Biochemist: The target is a tetratricopeptide repeat protein from Planctomycetota.

Its sequence is: MSEQTPGKLYDAAMKLKAEGNLEGCVDALKNILTIDPNHVQTHMALGVHQQKLGRFEEAIFHAKKVSELEPTDAFSFTQLSVIYQRCGKIFEAEEAMARAREIQGTPQRH

The starting design, an 81-residue minibinder, is: MSEEQKRILRAIEMYVEAFRDMVKILKKLPGGKKKAKKFEKKLKKILKKPPSEEVVDKILELLQDLWYLLKFGDDFLEDLQ

Folding the sequences together gives this model.
């Protein structure tokens, strides 16, 4: 059979989502992380879909992982803020946004 | 004004500003100005409604779509739906 790369496995997981099998999609995404624990696209998808499933602690874990893997990408911290906000963690959402603005060079008032 | 209303208004301001920062980046990319107009139109429609948790949530969804577009391109936006 053809080799199974994280990218090919990700596409297969999204096919399960398109068929209405969100739990199967999440399981397939988690399996990717056993092969490549730092696959950013998989962490991003898990953050969003776990949040939609109401699994807030898991969603936050994956969103934090994205910002850890790409610490100079201000928009990864914007997304962390989004996940915190949707999970009801308002203080943490504001902290993450402040970090995003700092990375962009947007002045903080002091 | 209630503390909840103050929190909602603060969130809207914060995420609208983040949206505008991302749109500035999108406009610099090939074909980005056309895509940016679509996102700006969606935000404008959302902001016509009175401030509420629903408005905040719709802005957050728009930001997630914009971020995925900037990170992975159009082909992956469906992955979040």
């Amino acid at each position: 059979m053809s080799e199974q790369t994280p990218g090919k496995l990700y596409d297969a997981a999204m096919k399960l989502k398109a068929e209405g099998n969100l739990e199967g999609c999440v399981d397939a995404l988690k399996n990717i992380l056993t092969i490549d624990p730092n696959h950013v696209q998989t962490h991003m998808a898990l953050g969003v879909h776990q949040q939609k499933l109401g699994r807030f602690e898991e969603a936050i874990f994956h969103a934090k992982k994205v910002s850890e893997l790409e610490p100079t990408d201000a928009f990864s911290f914007t997304q962390l803020s989004v996940i915190y906000q949707r999970c009801g963690k308002i203080f943490e959402a504001e902290e993450a946004m402040a970090r995003a603005r700092e990375i962009q060079g947007t002045p903080q008032r002091h | 004004m209630s503390e909840e209303q103050k929190r909602i208004l603060r969130a809207i301001e914060m995420y609208v500003e983040a949206f505008r920062d991302m749109v500035k980046i999108l406009k610099k990319l090939p074909g980005g100005k056309k895509k940016a107009k679509k996102f700006e139109k969606k935000l404008k429609k959302i902001l016509k409604k009175p401030p509420s948790e629903e408005v905040v949530d719709k802005i957050l969804e728009l930001l997630q779509d914009l971020w995925y577009l900037l990170k992975f391109g159009d082909d992956f936006l469906e992955d979040l739906q």

Where does it sit?

Structural biologist: Its first and third helices lie against a mostly helical surface. There the target offers nonpolar Met44, Phe75, Val82 and Met97, along with charged Arg86, Glu94 and Arg101. All the structures and binding changes here are computed, not measured.

Biochemist: Each mutant is built on the running best and compared with it. Which direction does binding move with Leu60→Phe?

Structural biologist: Downward, in the prediction. Leu60, on the binder's third helix, rests against target Val82, Gln85 and Arg86. Phenylalanine keeps only Val82, and binder Gln64 loses its hydrogen bond to target Arg86. The ring probably fits this space poorly.

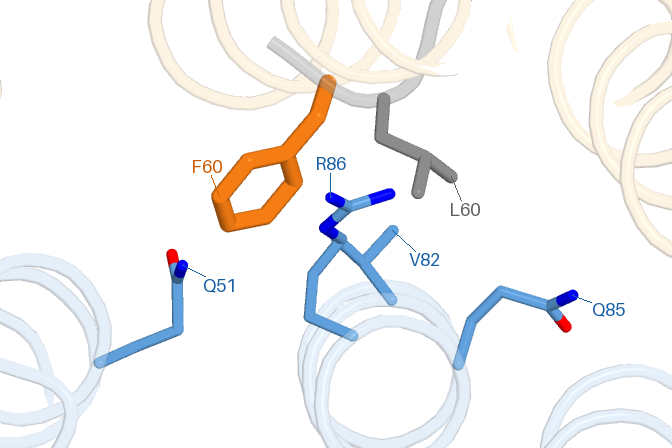
Leu60→Phe, with the old side chain gray, the new one orange, and target Gln51, Val82, Gln85 and Arg86 blue. Only one of the repeated predictions is pictured each time, with dashes for its possible hydrogen bonds; a bond that most other predictions lack is treated as absent in the text.

Biochemist: Does Arg10→Pro confer improved recognition of the target?

Structural biologist: No, predicted recognition worsens. The binder's arginine forms a salt bridge with target Glu94, whereas proline makes no lasting contact. Lacking a backbone amide hydrogen, proline may also disturb the first helix.

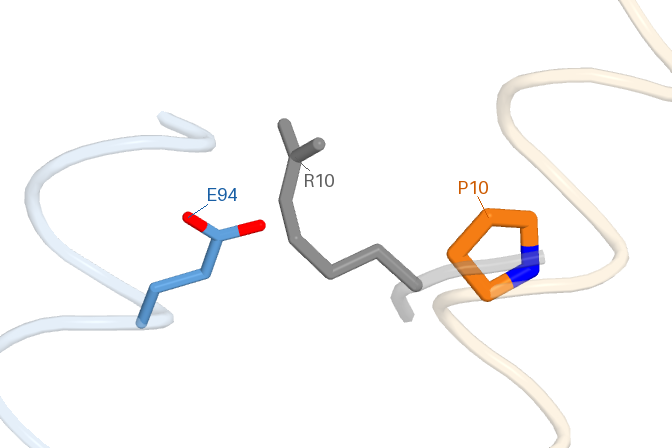
Arg10→Pro beside target Glu94.

Biochemist: Say whether Gln81→Asp raises binding.

Structural biologist: It doesn't; modelled binding is flat. This is the binder's last residue, in a loop, and neither side chain holds a contact with the target.

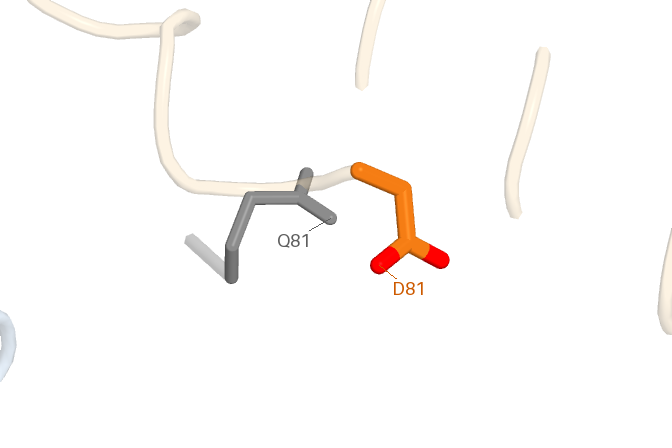
Gln81→Asp, with the old binder overlaid on the new pose and no target residue near enough to draw.

Biochemist: Which way does binding go with Asp21→Thr?

Structural biologist: Nowhere; the prediction stays about level. Either residue at this first-helix position only grazes target Phe75 and Gln104, so the charge seems to matter little.

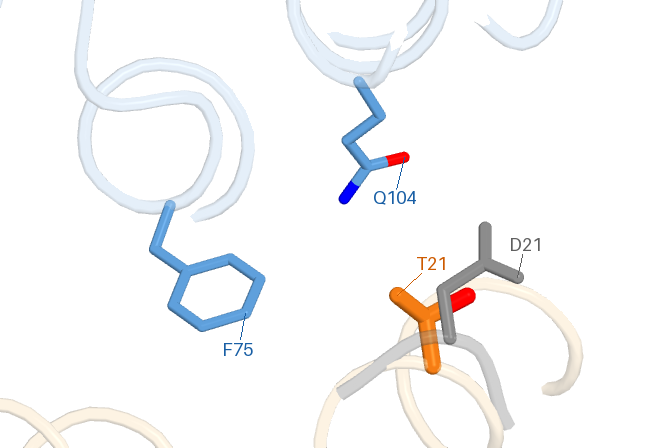
Asp21→Thr near target Phe75 and Gln104.

Biochemist: Does Tyr68→Phe improve recognition?

Structural biologist: Yes, computed recognition improves, and this becomes the running best. The tyrosine, on the third helix, only brushes target Tyr10, Met44 and Ala45, while phenylalanine settles against Met44. Removing the hydroxyl probably makes the ring a better neighbour for that nonpolar side chain.

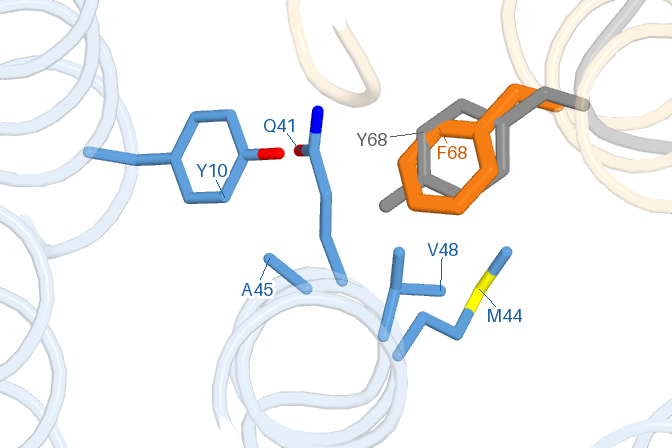
Tyr68→Phe among target Tyr10, Gln41, Met44, Ala45 and Val48.

Biochemist: Tell me whether Leu63→Thr raises binding.

Structural biologist: It doesn't; it lowers predicted binding sharply. Binder Leu63, on the third helix, lies against target Val82, and its backbone hydrogen-bonds to target Gln79. Threonine meets target Phe75 instead, and the binder shifts, separating its Arg7 and Arg10 from target Ile90 and Glu94. A hydroxyl may be unwelcome beside the target's valine.

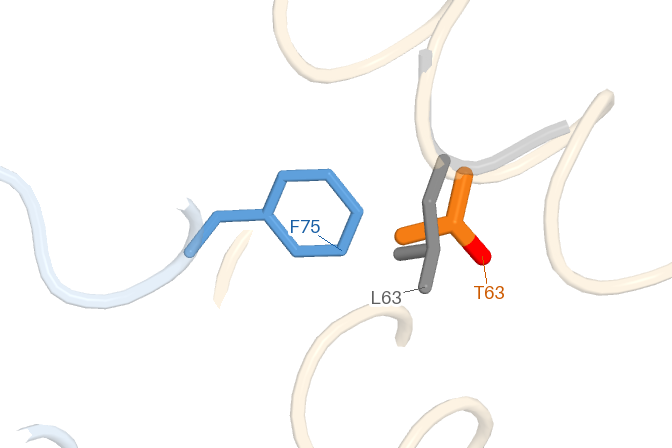
Leu63→Thr near target Phe75, with the old binder overlaid on the new pose.

Biochemist: Which direction does binding move with Asp21→Asn/Phe72→Arg?

Structural biologist: Far downward, by the model. Binder position 21 goes from touching target Gln104 to hydrogen-bonding with it. On the third helix, binder Phe72 covers target Gln41 and Met44, but arginine scarcely reaches Gln41, and the binder changes position. I suspect the lost ring, though the two effects can't be separated.

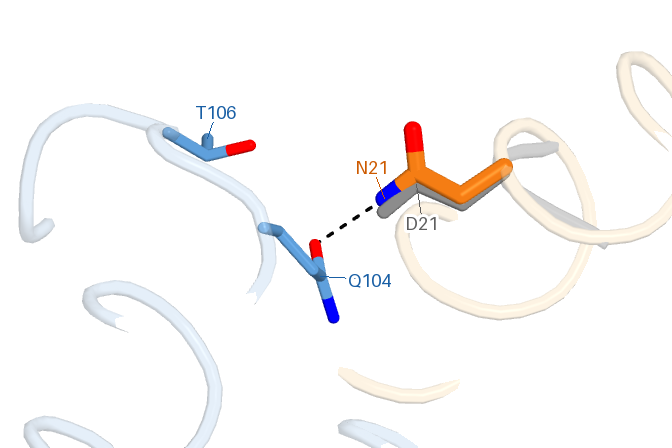
Asp21→Asn near target Gln104 and Thr106, with the old binder overlaid on the new pose.

Biochemist: Does Tyr15→Arg give better recognition of the target?

Structural biologist: No, predicted recognition is much worse. Tyr15, on the binder's first helix, nestles among target Ser81, Val82, Gln85 and Met97, hydrogen-bonding to Gln85 and to both the side chain and backbone of Ser81. A flexible, charged arginine probably can't reproduce that fit. The mutant can't be placed reliably on the target, so its contacts are unknown.

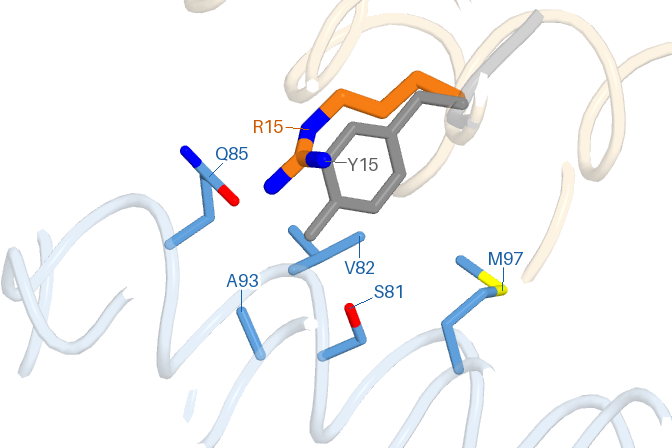
Tyr15→Arg superimposed on the earlier design's pose, with target Ser81, Val82, Gln85, Ala93 and Met97.

Biochemist: Say whether Asp57→Thr/Leu63→Gln raises binding.

Structural biologist: It doesn't; computed binding falls. On the third helix, binder position 57 trades a salt bridge with target Arg86 for a hydrogen bond to target Gln85. Binder position 63 leaves target Val82 for Thr78. Either the lost charge pair or another polar residue at 63 could be responsible.

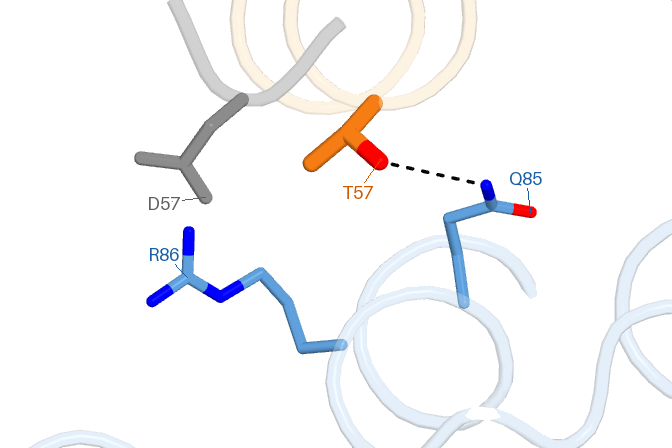
Asp57→Thr beside target Gln85 and Arg86.

Biochemist: Where does binding go with Tyr15→Leu/Phe76→Tyr?

Structural biologist: Steeply downward, in the prediction. Leucine keeps target Val82 but has no hydroxyl for the tyrosine's hydrogen bonds. In the binder's final loop, Phe76 leans on target Tyr10 and Gln41, while its replacement only skims Gln41. The binder also shifts. This fits an important role for binder Tyr15, although both mutations may contribute.

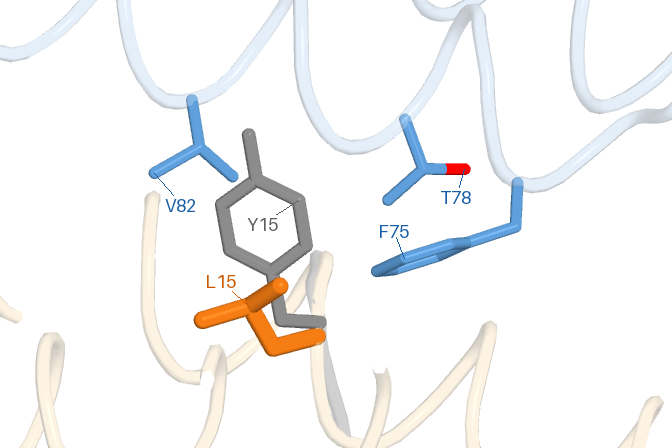
Tyr15→Leu near target Phe75, Thr78 and Val82, with the old binder overlaid on the new pose.

Biochemist: Does Arg10→Pro/Phe72→Leu confer improved recognition?

Structural biologist: No, modelled recognition worsens greatly. Proline again gives up the salt bridge to target Glu94, and leucine fails to hold target Gln41 and Met44. The proline is already unfavorable alone in the starting design, and here contacts go from both helices, which may explain the larger drop.

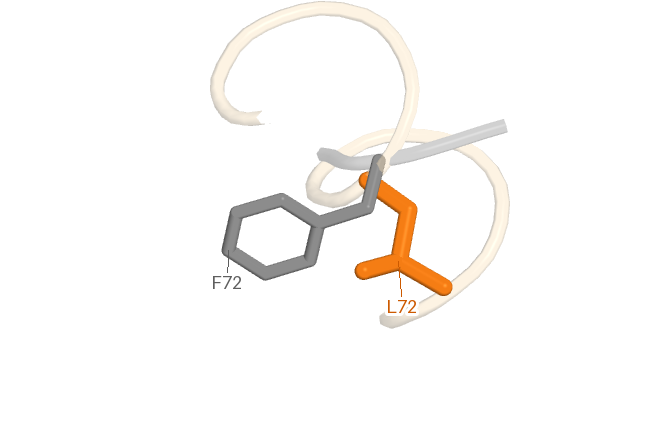
Phe72→Leu, with the old binder overlaid on the new pose and no target residue near enough to draw.

Biochemist: Tell me whether Phe72→Ile raises binding.

Structural biologist: It doesn't; predicted binding drops a long way. Isoleucine keeps target Met44 and exchanges target Gln41 for Tyr10. Elsewhere, binder Tyr15 loses its hydrogen bond to target Gln85, and binder Glu61 its salt bridge to target Arg86. Being nonpolar seems insufficient here; the ring's flat shape or reach probably matters.

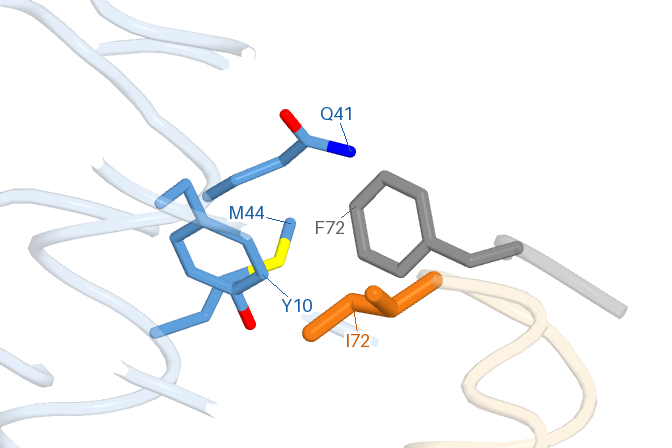
Phe72→Ile beside target Tyr10, Gln41 and Met44.

Biochemist: Which direction does binding move with Leu63→Val/Asp74→Glu?

Structural biologist: Upward, as computed, so both join Tyr68→Phe in the running best. Binder Val63 stays against target Val82 but loses the backbone hydrogen bond to target Gln79. Binder Gln64 now bonds to that glutamine instead of target Arg86. Neither acid at binder loop position 74 makes a lasting contact. Valine is shaped much like threonine, which suggests that polarity is threonine's problem at 63, but neither mutation can take sole credit for the gain.

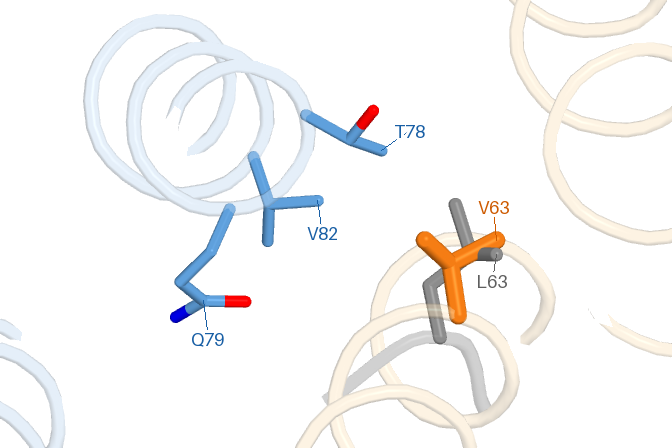
Leu63→Val near target Thr78, Gln79 and Val82.

Biochemist: Is the target recognized better with Ala18→Ser/Leu60→Glu?

Structural biologist: No, much less well, the model predicts. On the first helix, binder Ala18 touches target Met97, whereas serine hydrogen-bonds to target Thr78. The glutamate gains a salt bridge with target Arg86 but leaves target Val82 and Gln85 for Val48, and the binder shifts. The new polar bonds apparently don't repay the lost nonpolar packing.

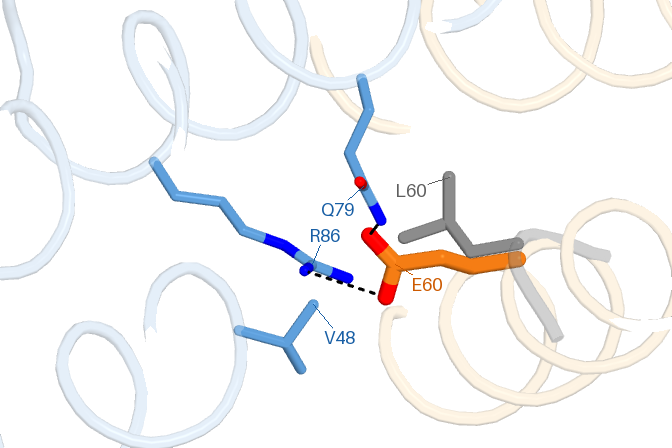
Leu60→Glu near target Val48, Gln79 and Arg86, with the old binder overlaid on the new pose.

Biochemist: Say whether Ala18→Ile/Phe72→Ile raises binding.

Structural biologist: It doesn't; expected binding is far lower. Binder position 18 still meets target Met97. Binder Phe72, now against target Val40 and Gln41, gives way to an isoleucine touching target Tyr10, Gln41 and Met44. Phe72→Ile is very costly alone in the previous running best, so it may explain this drop, leaving the effect of Ala18→Ile uncertain.

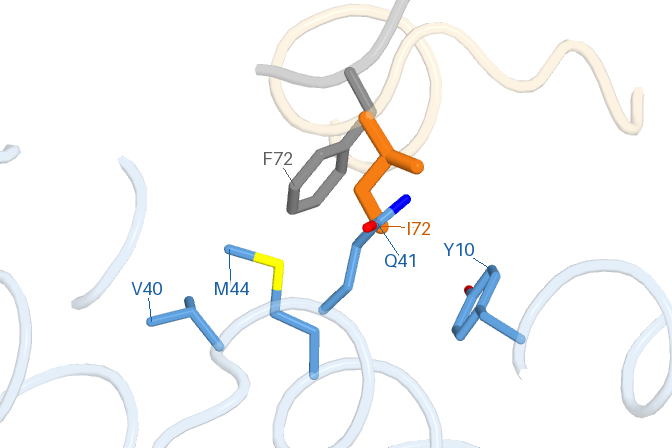
Phe72→Ile among target Tyr10, Val40, Gln41 and Met44.

Biochemist: Which way does Met22→Tyr move binding?

Structural biologist: Downward, in the model. Both residues reach from the first helix to target Phe75 and Thr78. Binder Val63 loses target Val82, and binder Gln64 switches its hydrogen bond from target Gln79 back to Arg86. A rigid ring may nudge the interface, but the local contacts don't explain the loss.

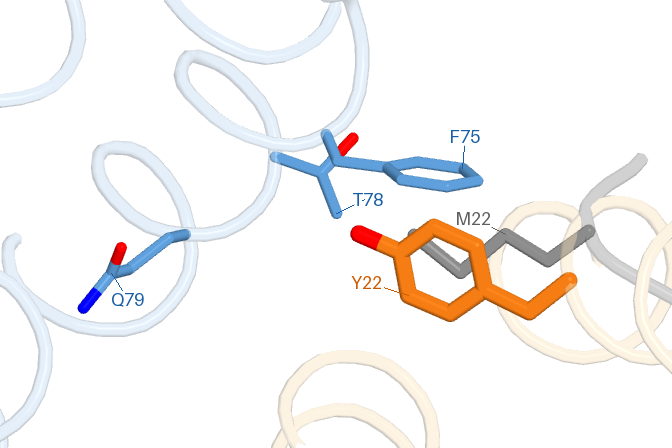
Met22→Tyr beside target Phe75, Thr78 and Gln79.

Biochemist: Does Trp67→Ile confer improved recognition?

Structural biologist: Yes, predicted recognition improves, and the mutation enters the running best. The third-helix tryptophan contacts target Met44, Val66, Phe75, Ser76 and Gln79, and hydrogen-bonds to the Phe75 backbone. Isoleucine gives up that bond and lies against target Met44, Thr78 and Gln79. Meanwhile binder Phe68 gains target Ala45 and Val48, and binder Glu61 pairs with target Lys52. The smaller side chain may let its neighbours seat better.

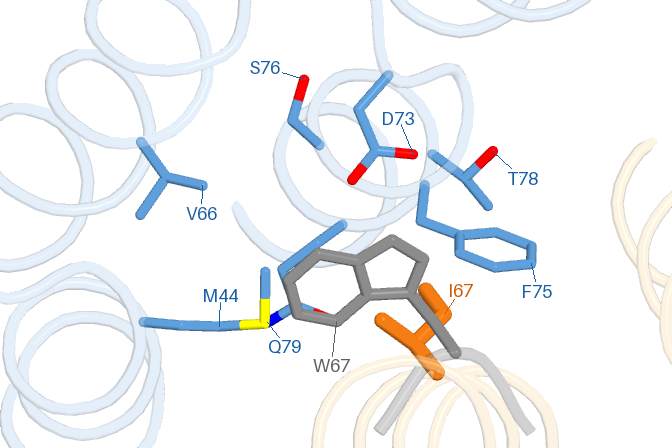
Trp67→Ile among target Met44, Val66, Phe75, Ser76, Thr78 and Gln79.

Biochemist: Tell me whether Glu17→Trp raises binding.

Structural biologist: It doesn't; computed binding is about the same, so the glutamate stays. Both side chains extend from the first helix to lie along target Arg101, but only glutamate forms a salt bridge. The ring's contact may compensate, or the bridge may contribute little.

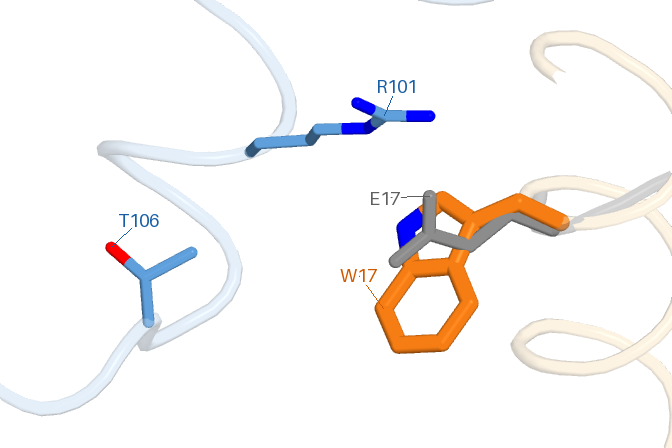
Glu17→Trp near target Arg101 and Thr106.

Biochemist: Which design is best overall?

Structural biologist: The one carrying Leu63→Val/Trp67→Ile/Tyr68→Phe/Asp74→Glu. It is predicted to bind far better than the start, and its interface is modelled with confidence.

Its sequence is: MSEEQKRILRAIEMYVEAFRDMVKILKKLPGGKKKAKKFEKKLKKILKKPPSEEVVDKILELVQDLIFLLKFGEDFLEDLQ

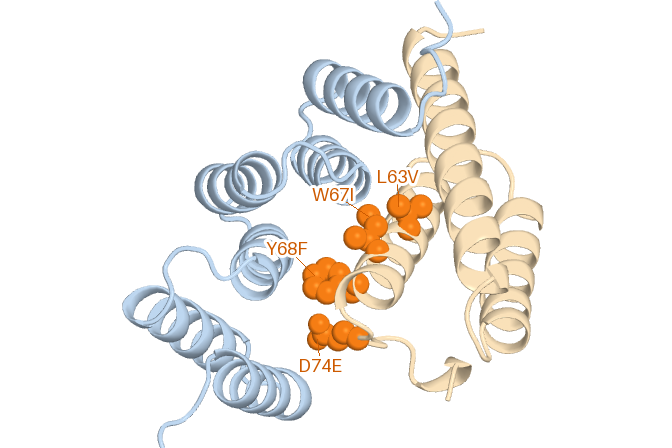
The final complex, with the target pale blue, the binder pale orange and the side chains that differ from the start as orange spheres.

Biochemist: So what does this target want from a binder?

Structural biologist: On the binder's first helix, the predictions favor tyrosine at 15, which both packs and hydrogen-bonds at target Ser81 and Gln85. They also favor arginine at 10, opposite target Glu94, and methionine over tyrosine at 22, against target Phe75.

On the third helix, they favor modest nonpolar side chains: leucine at 60 and valine or leucine at 63 against target Val82, and isoleucine over tryptophan at 67. Phenylalanines at 68 and 72 cover the patch around target Met44. Around this core, the best design pairs its Asp57 and Glu61 with target Arg86, and its Glu74 now hydrogen-bonds to target Tyr10 and Gln41, though no mutant isolates those acids' contributions. Binder positions 17, 21 and 81 each tolerate the single mutation tried.

The predictions argue against proline at binder position 10, replacing the rings at 15 or 72, aromatic bulk at 22 or 60, and polar side chains at 63 or, less certainly, at 18 and 60.